Ranking minibinder variants against a methionine-tRNA ligase domain

The starting design is an 80-residue minibinder whose position on its target cannot be predicted with confidence. That target is the tRNA-binding domain of methionine-tRNA ligase from Rhodopirellula baltica. The structures and binding effects described here, however plausible, are computed and have not been measured.

Target sequence: DFMKVDLRVARVLSAEHVPEANKLLKLTLGLGGDETRQVFAGIKAAYDPEKLVGRLVVMVANLKPRKMRFGLSEGMVTAAGPGGEEVFVLGIDEGALPGQRVH

Starting binder sequence: GEDLANLRWTPTYMEADPKDDAGPYISYEATTADGRRTFWINVSLETGTVRLFSLENGSARDQEKKSVAAAKAEVRRLLQ

Computed backbone of the complex, before any changes:
């Protein structure tokens, strides 16, 4: 599906600091079943990784893995705001399930 | 039997990119002869920290290593 952004509901299965990173957290996102994606997200200043675990988020799921200094990022977590401490990860209502498409 | 002695590690200088928390680094890339596995060894030019990572079956993996030699040894182990 060229030109379309594939937005999916995902569950934060784990979140951790990245040694030597000032802005990034490393997230493992679940898309249902055994399907997972590793994502680096610039949300460290706004979010405690322990409080992200279990949360539902909205991710861009159809990006090619991006090579970064710290590893490969397999997608992007959607967020609003100018950055830094003012980053707001998009959520979704209770009842949504990992892997559901955003329309 | 593995084609480990013939892996060709290609270095690329990577400029700093503050958006990705990256100072300048060298990235060594190797792909197995069958094209199924690609490995990267990234070495920070600021700190010397070495990270090994790969993409296999659509799953990313990464590890910090003590040295480039240690990272290459781990690749040999993974290819056994």
């Amino acid at each position: 599906d060229f030109m379309k952004v594939d937005l999916r509901v995902a569950r934060v299965l784990s979140a951790e600091h990245v040694p030597e990173a000032n802005k990034l957290l490393k997230l493992t996102l679940g898309l249902g079943g055994d399907e997972t994606r590793q994502v680096f997200a610039g949300i460290k200043a706004a979010y405690d990784p322990e409080k992200l675990v279990g949360r539902l988020v909205v991710m861009v799921a159809n990006l090619k893995p991006r090579k970064m200094r710290f590893g490969l990022s397999e997608g992007m977590v959607t967020a609003a705001g100018p950055g830094g401490e003012e980053v707001f990860v998009l959520g979704i209502d209770e009842g949504a399930l990992p892997g559901q498409r955003v329309h | 039997g593995e084609d480990l002695a013939n892996l060709r590690w290609t270095p690329t200088y990577m400029e700093a990119d503050p958006k990705d928390d990256a100072g300048p680094y060298i990235s060594y890339e190797a792909t197995t002869a069958d094209g199924r596995r690609t490995f990267w060894i990234n070495v920070s030019l600021e700190t010397g920290t070495v990270r090994l990572f790969s993409l296999e079956n659509g799953s990313a993996r990464d590890q910090e290593k003590k040295s480039v030699a240690a990272a290459k040894a781990e690749v040999r182990r993974l290819l056994q």

What happens when S27R puts a long, positive side chain on the binder's second strand?

The candidate ranks lower than the starting design, which remains the current lead. Neither version settles into a reliable position on the target, so there are no contacts to explain why arginine fares worse than the small serine.

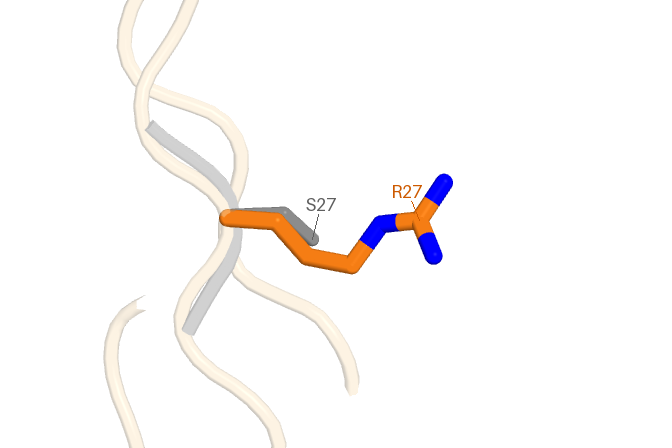
S27R, with the old side chain in gray and the new one in orange; target residues are blue in close-ups, but none is near enough to appear here. Dashes in these pictures mark polar contacts in a single prediction; the text follows the consensus of the predictions, so the two can differ.

How does D62A, which removes a negative charge from the fifth strand, compare?

It ranks lower, and the binder keeps Asp62. Alanine gives up the ability of aspartate's side chain to form salt bridges and hydrogen bonds, but with both designs uncertainly placed, the drop cannot be traced to any particular partner.

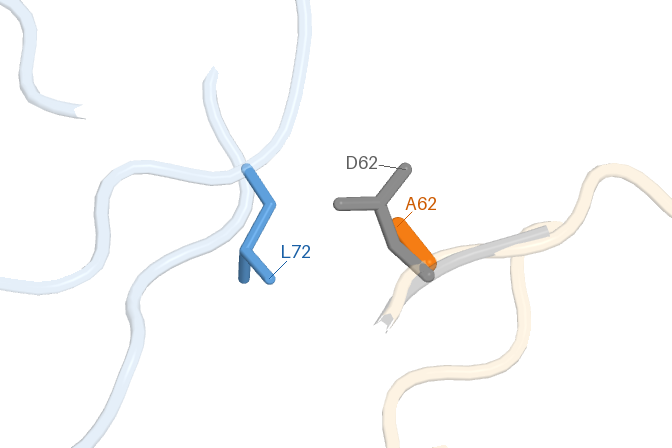
D62A, shown with the target's Leu72.

Does it matter if N42Q lengthens an amide side chain on the third strand?

Yes, this candidate ranks lower than the starting design and is set aside. Glutamine offers the same chemical group as asparagine, one carbon farther from the backbone. Reach may therefore matter here, although neither model is dependable enough to show how.

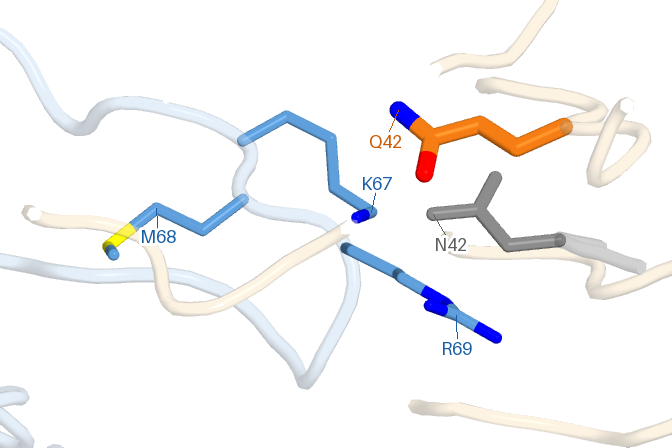
N42Q beside Lys67, Met68 and Arg69 of the target.

What comes of L55K, which trades leucine for lysine on the fourth strand?

The candidate ranks higher and becomes the current lead. Where the leucine version has no settled placement, this one docks with the binder's Lys55 against the target's Pro65 and Leu72, forming a salt bridge to the target's Glu74. Lysine probably suits this spot because it has both kinds of chemistry: a hydrocarbon stem for the nonpolar residues and a positive tip for the acid beside them.

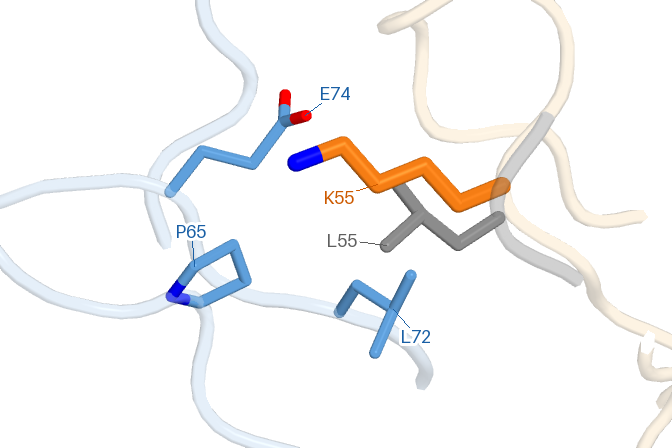
L55K with the target's Pro65, Leu72 and Glu74.

How does the design respond to E29K, a charge reversal on the second strand?

It ranks far lower, so the mutation is dropped. In the current lead, the binder's Glu29 only grazes the target's Lys67, yet with lysine in its place the complex is no longer predicted reliably. Repulsion between the two lysines is a plausible cause, since charges act on one another without needing to pack closely.

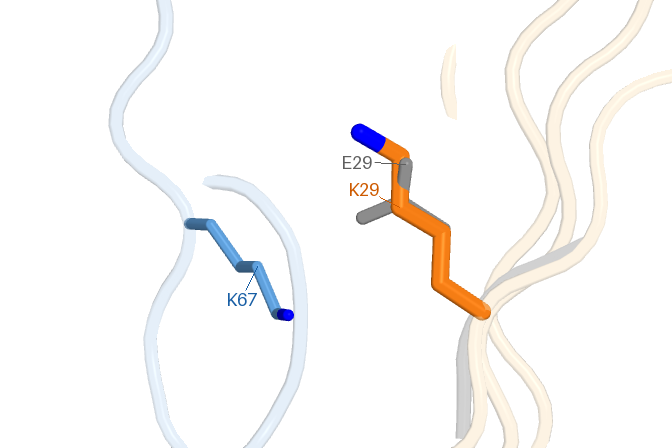
E29K near Lys67 of the target.

What if K55V places a short, branched side chain on the fourth strand?

Valine ranks lower, and the binder's Lys55 stays. The lysine lies against the target's Pro65 and Leu72 and pairs with its Glu74, whereas the valine candidate has no clear docking position. Both leucine and valine trail lysine here, which suggests that a nonpolar side chain alone is insufficient and that charge or reach contributes.

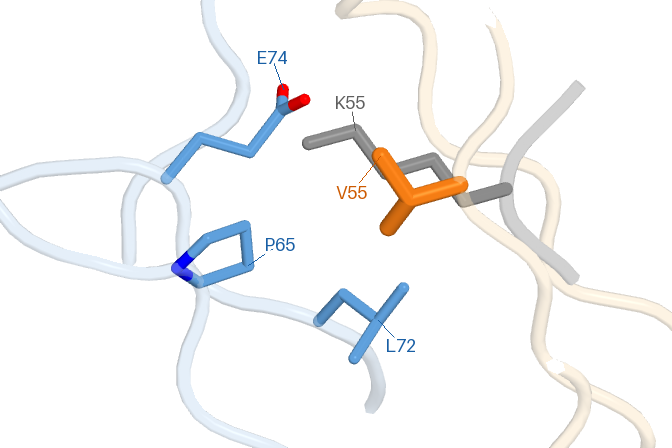
K55V alongside the target's Pro65, Leu72 and Glu74.

Where does Y25Q, which replaces an aromatic ring on the second strand with an amide, leave the design?

The candidate ranks far lower than the current lead and is not kept. The binder's Tyr25 rests against the target's Arg69, and with glutamine the whole arrangement becomes doubtful. An aromatic ring offers a broad face for arginine to lie on, and a slim, flexible glutamine probably cannot supply the same support.

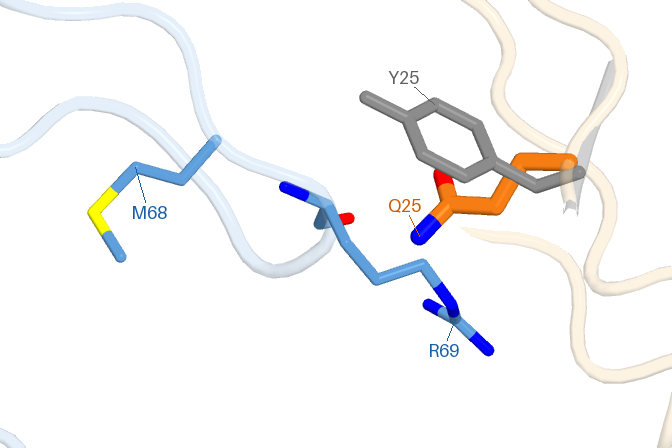
Y25Q with Met68 and Arg69 of the target.

What is the effect of S59R, which swaps serine for arginine on the fifth strand?

This mutation ranks higher and joins L55K in the current lead. The binder's Ser59 only brushes the target's Glu74, while Arg59 donates a hydrogen bond to the backbone of the target's Asp34. The likely advantage is length, as arginine can reach a partner that serine cannot. Although that partner is acidic, the modelled contact is with its main chain and is not a salt bridge.

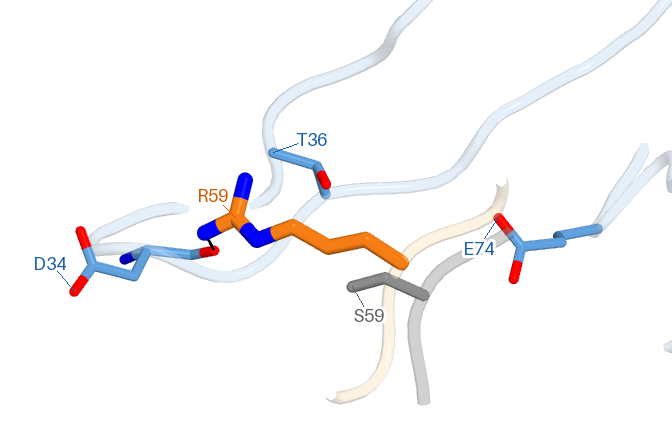
S59R among the target's Asp34, Thr36 and Glu74.

Does removing a methyl group from the fourth strand with T49S make a difference?

It does: the candidate ranks higher and takes over as the current lead. The binder's Thr49 both presses against the target's Glu20 and hydrogen-bonds to it. Serine keeps the hydrogen bond and gives up the packing. The hydroxyl seems to be the useful part, and it may orient more freely without the methyl, though the contacts alone do not explain the gain.

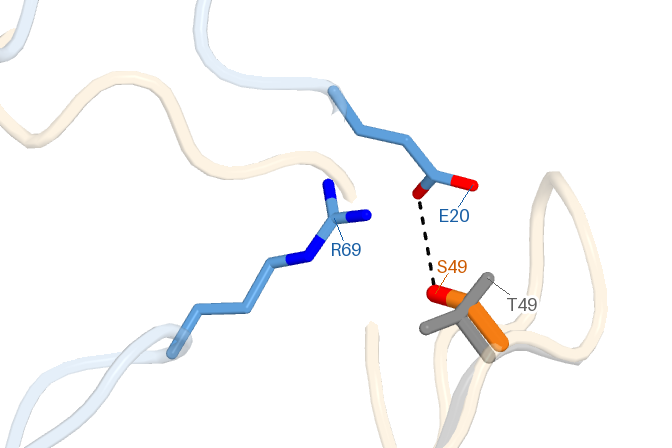
T49S with the target's Glu20 and Arg69.

How does F53V, which exchanges a large ring on the fourth strand for a compact side chain, fare?

It ranks higher and is carried forward. The binder's Val53 sits against the target's Gly71 and Leu72, just as phenylalanine does, so the differences lie elsewhere. The binder's Tyr25 gains a hydrogen bond to the backbone of the target's Arg69, its Ser27 gains one to the target's Lys67, and its Asp62 comes to rest on the target's Gly71. Meanwhile, a salt bridge present in the previous lead, between the binder's Glu29 and the target's Lys67, is lost. One reading is that the smaller side chain lets the surrounding strands fit more closely, which outweighs that loss.

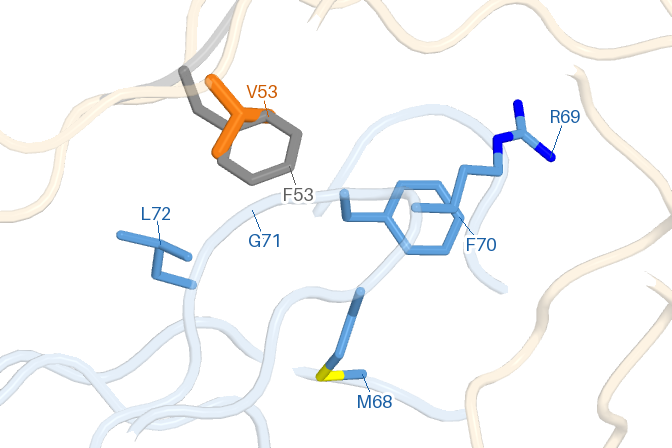
F53V and the target's stretch from Met68 through Leu72.

What follows when E64I turns an acidic residue on the fifth strand into a hydrophobic one?

The result ranks higher, making it the current lead. The binder's Glu64 lies close to the target's Glu20, negative beside negative, whereas Ile64 makes nonpolar contact with the target's Pro19. The binder's Arg51 also changes partners on the target: its hydrogen bond moves from the backbone of Phe70 to that of Pro19, and it leaves the positive Lys26 only to approach the positive Arg69. Relief of repulsion and new packing probably both help, but their shares cannot be separated from this rearrangement.

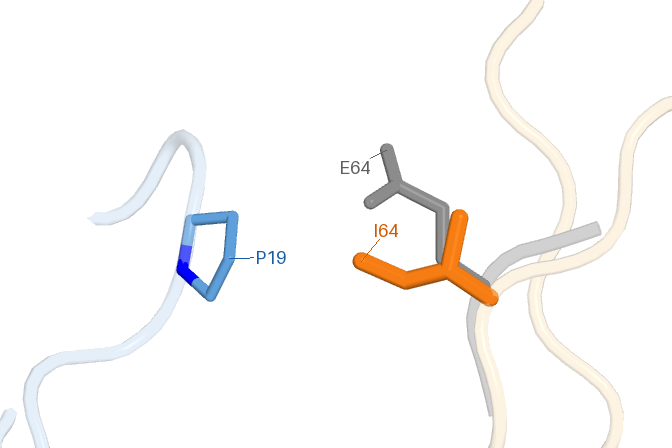
E64I next to Pro19 of the target.

How does the third strand take to an aromatic side chain, introduced by N42Y?

The candidate ranks far lower, leaving the current lead unchanged. The binder's Asn42 hydrogen-bonds to the target's backbone at Met68 and Arg69, while the tyrosine version cannot be placed with any certainty. Glutamine also ranks lower at this position in the starting design, so the site appears to favor a short amide that meets the target's main chain at a particular distance.

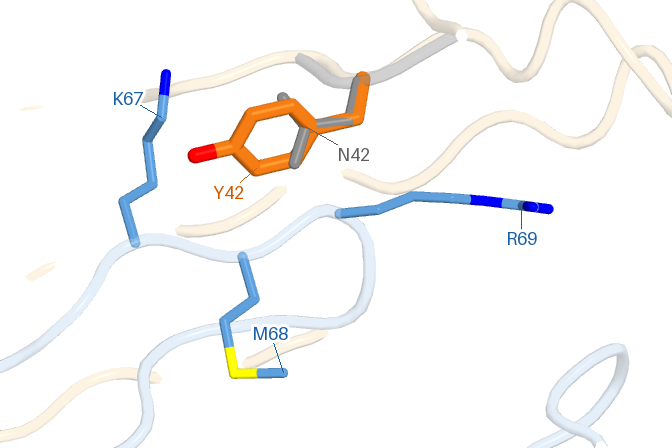
N42Y with the target's Lys67, Met68 and Arg69.

What about Y25E, which brings a negative charge to the second strand?

It ranks far lower, and tyrosine is retained. In the current lead, the binder's Tyr25 both lies against the target's Arg69 and hydrogen-bonds to its backbone. Glutamate might look like a natural partner for arginine, yet it yields no trustworthy model of the complex. Together with Y25Q, this suggests that the size and shape of tyrosine matter more here than polarity or an opposite charge.

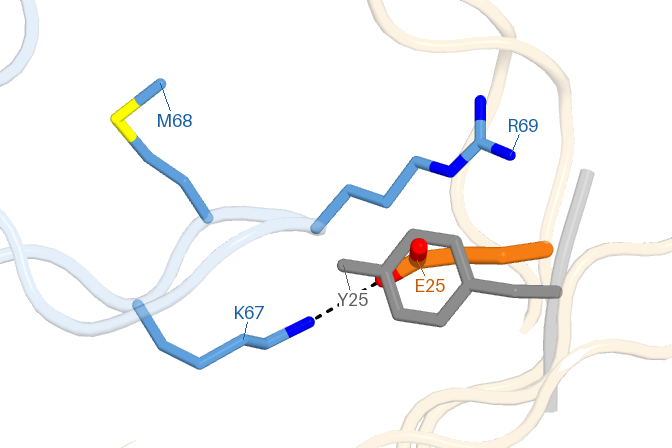
Y25E near Lys67, Met68 and Arg69 of the target.

Does anything shift when A22S adds a hydroxyl to a binder loop?

The candidate ranks about the same, and the current lead keeps its alanine. The binder's Ala22 nestles against the target's Arg69, which serine touches only lightly, while the binder's Ser44 picks up contact with that same arginine. These small changes may offset each other.

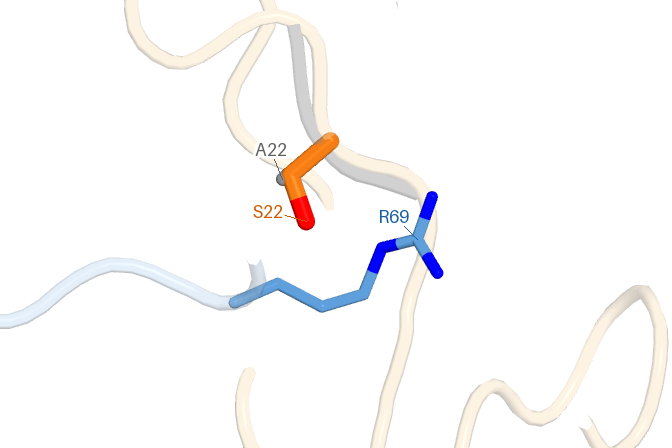
A22S beside the target's Arg69.

What does reversing a charge on the fourth strand with R51E do?

The design ranks far lower, so the binder keeps Arg51. That arginine hydrogen-bonds to the backbone of the target's Pro19 and leans on its Phe70, despite lying near the like charge of its Arg69. With glutamate, the binder's position becomes uncertain. A glutamate side chain cannot donate that hydrogen bond and offers less surface for packing, which probably costs more than removing the like-charge pairing could repay.

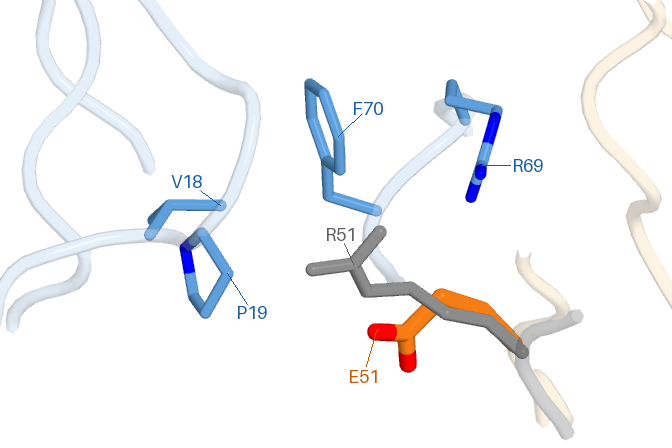
R51E with the target's Val18, Pro19, Arg69 and Phe70.

How does D20P, which puts proline into a binder loop, turn out?

It ranks far lower and is not adopted. The binder's Asp20 forms a salt bridge with the target's Arg66 and touches its Met68, while the proline candidate finds no dependable placement. Proline both removes the charge and restricts the backbone, so either the lost pairing or a reshaped loop could be responsible.

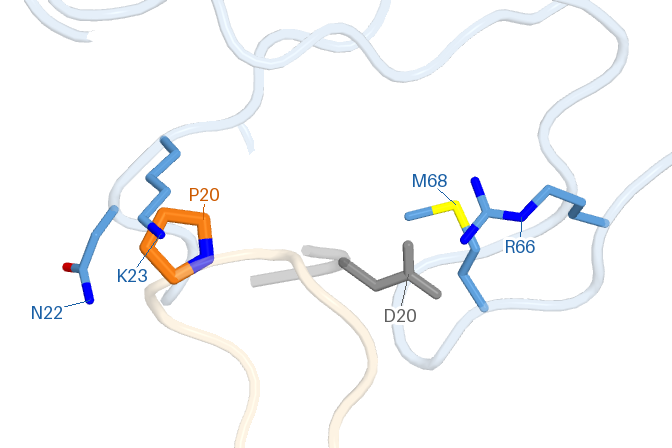
D20P with Asn22, Lys23, Arg66 and Met68 of the target.

Which design ranks highest overall?

It is the one carrying L55K, S59R, T49S, F53V and E64I. It ranks far higher than the starting design, and its interface is predicted with confidence.

Final binder sequence: GEDLANLRWTPTYMEADPKDDAGPYISYEATTADGRRTFWINVSLETGSVRLVSKENGRARDQIKKSVAAAKAEVRRLLQ

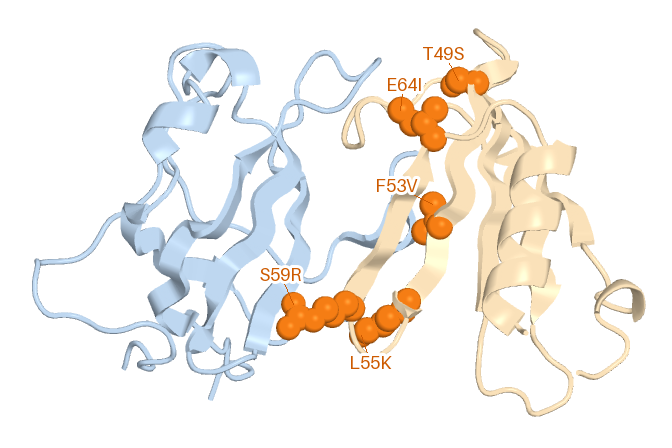
The whole final complex, with the target in pale blue, the binder in pale orange and the side chains that differ from the start as orange spheres.

What does this target want from a binder?

The predictions favor a binder that fits closely along the target's stretch from Arg66 to Glu74. On the binder, that means an acid at position 20 for the target's Arg66, a tyrosine at 25 against its Arg69, and a short amide at 42 for its backbone at Met68 and Arg69. An arginine at binder position 51 spans the target's Pro19 and Phe70, a compact hydrophobic residue at 53 covers its Gly71 and Leu72, and a lysine at 55 pairs with its Glu74.

Around that core, the rankings favor serine at binder position 49 for the target's Glu20, isoleucine at 64 for its Pro19, and arginine at 59 to reach its Asp34 and Thr36. In the final model, the binder's Ser27 hydrogen-bonds to the target's Lys67, and the binder's Asp62 engages the target's Lys26 and Gln38. The binder's Asp21 also hydrogen-bonds to the target's loop backbone from Asn22 to Leu24, though no candidate tests it.

The predictions argue against enlarging the binder's Asn42, replacing its Tyr25 with glutamine or glutamate, reversing the charge at position 29 or 51, putting proline at 20, or leaving a purely nonpolar residue at 55 or an acid at 64. Opposite charges appear to help where the geometry suits them, but in these models they do not replace a well-fitted ring or a hydrogen bond to the target's backbone.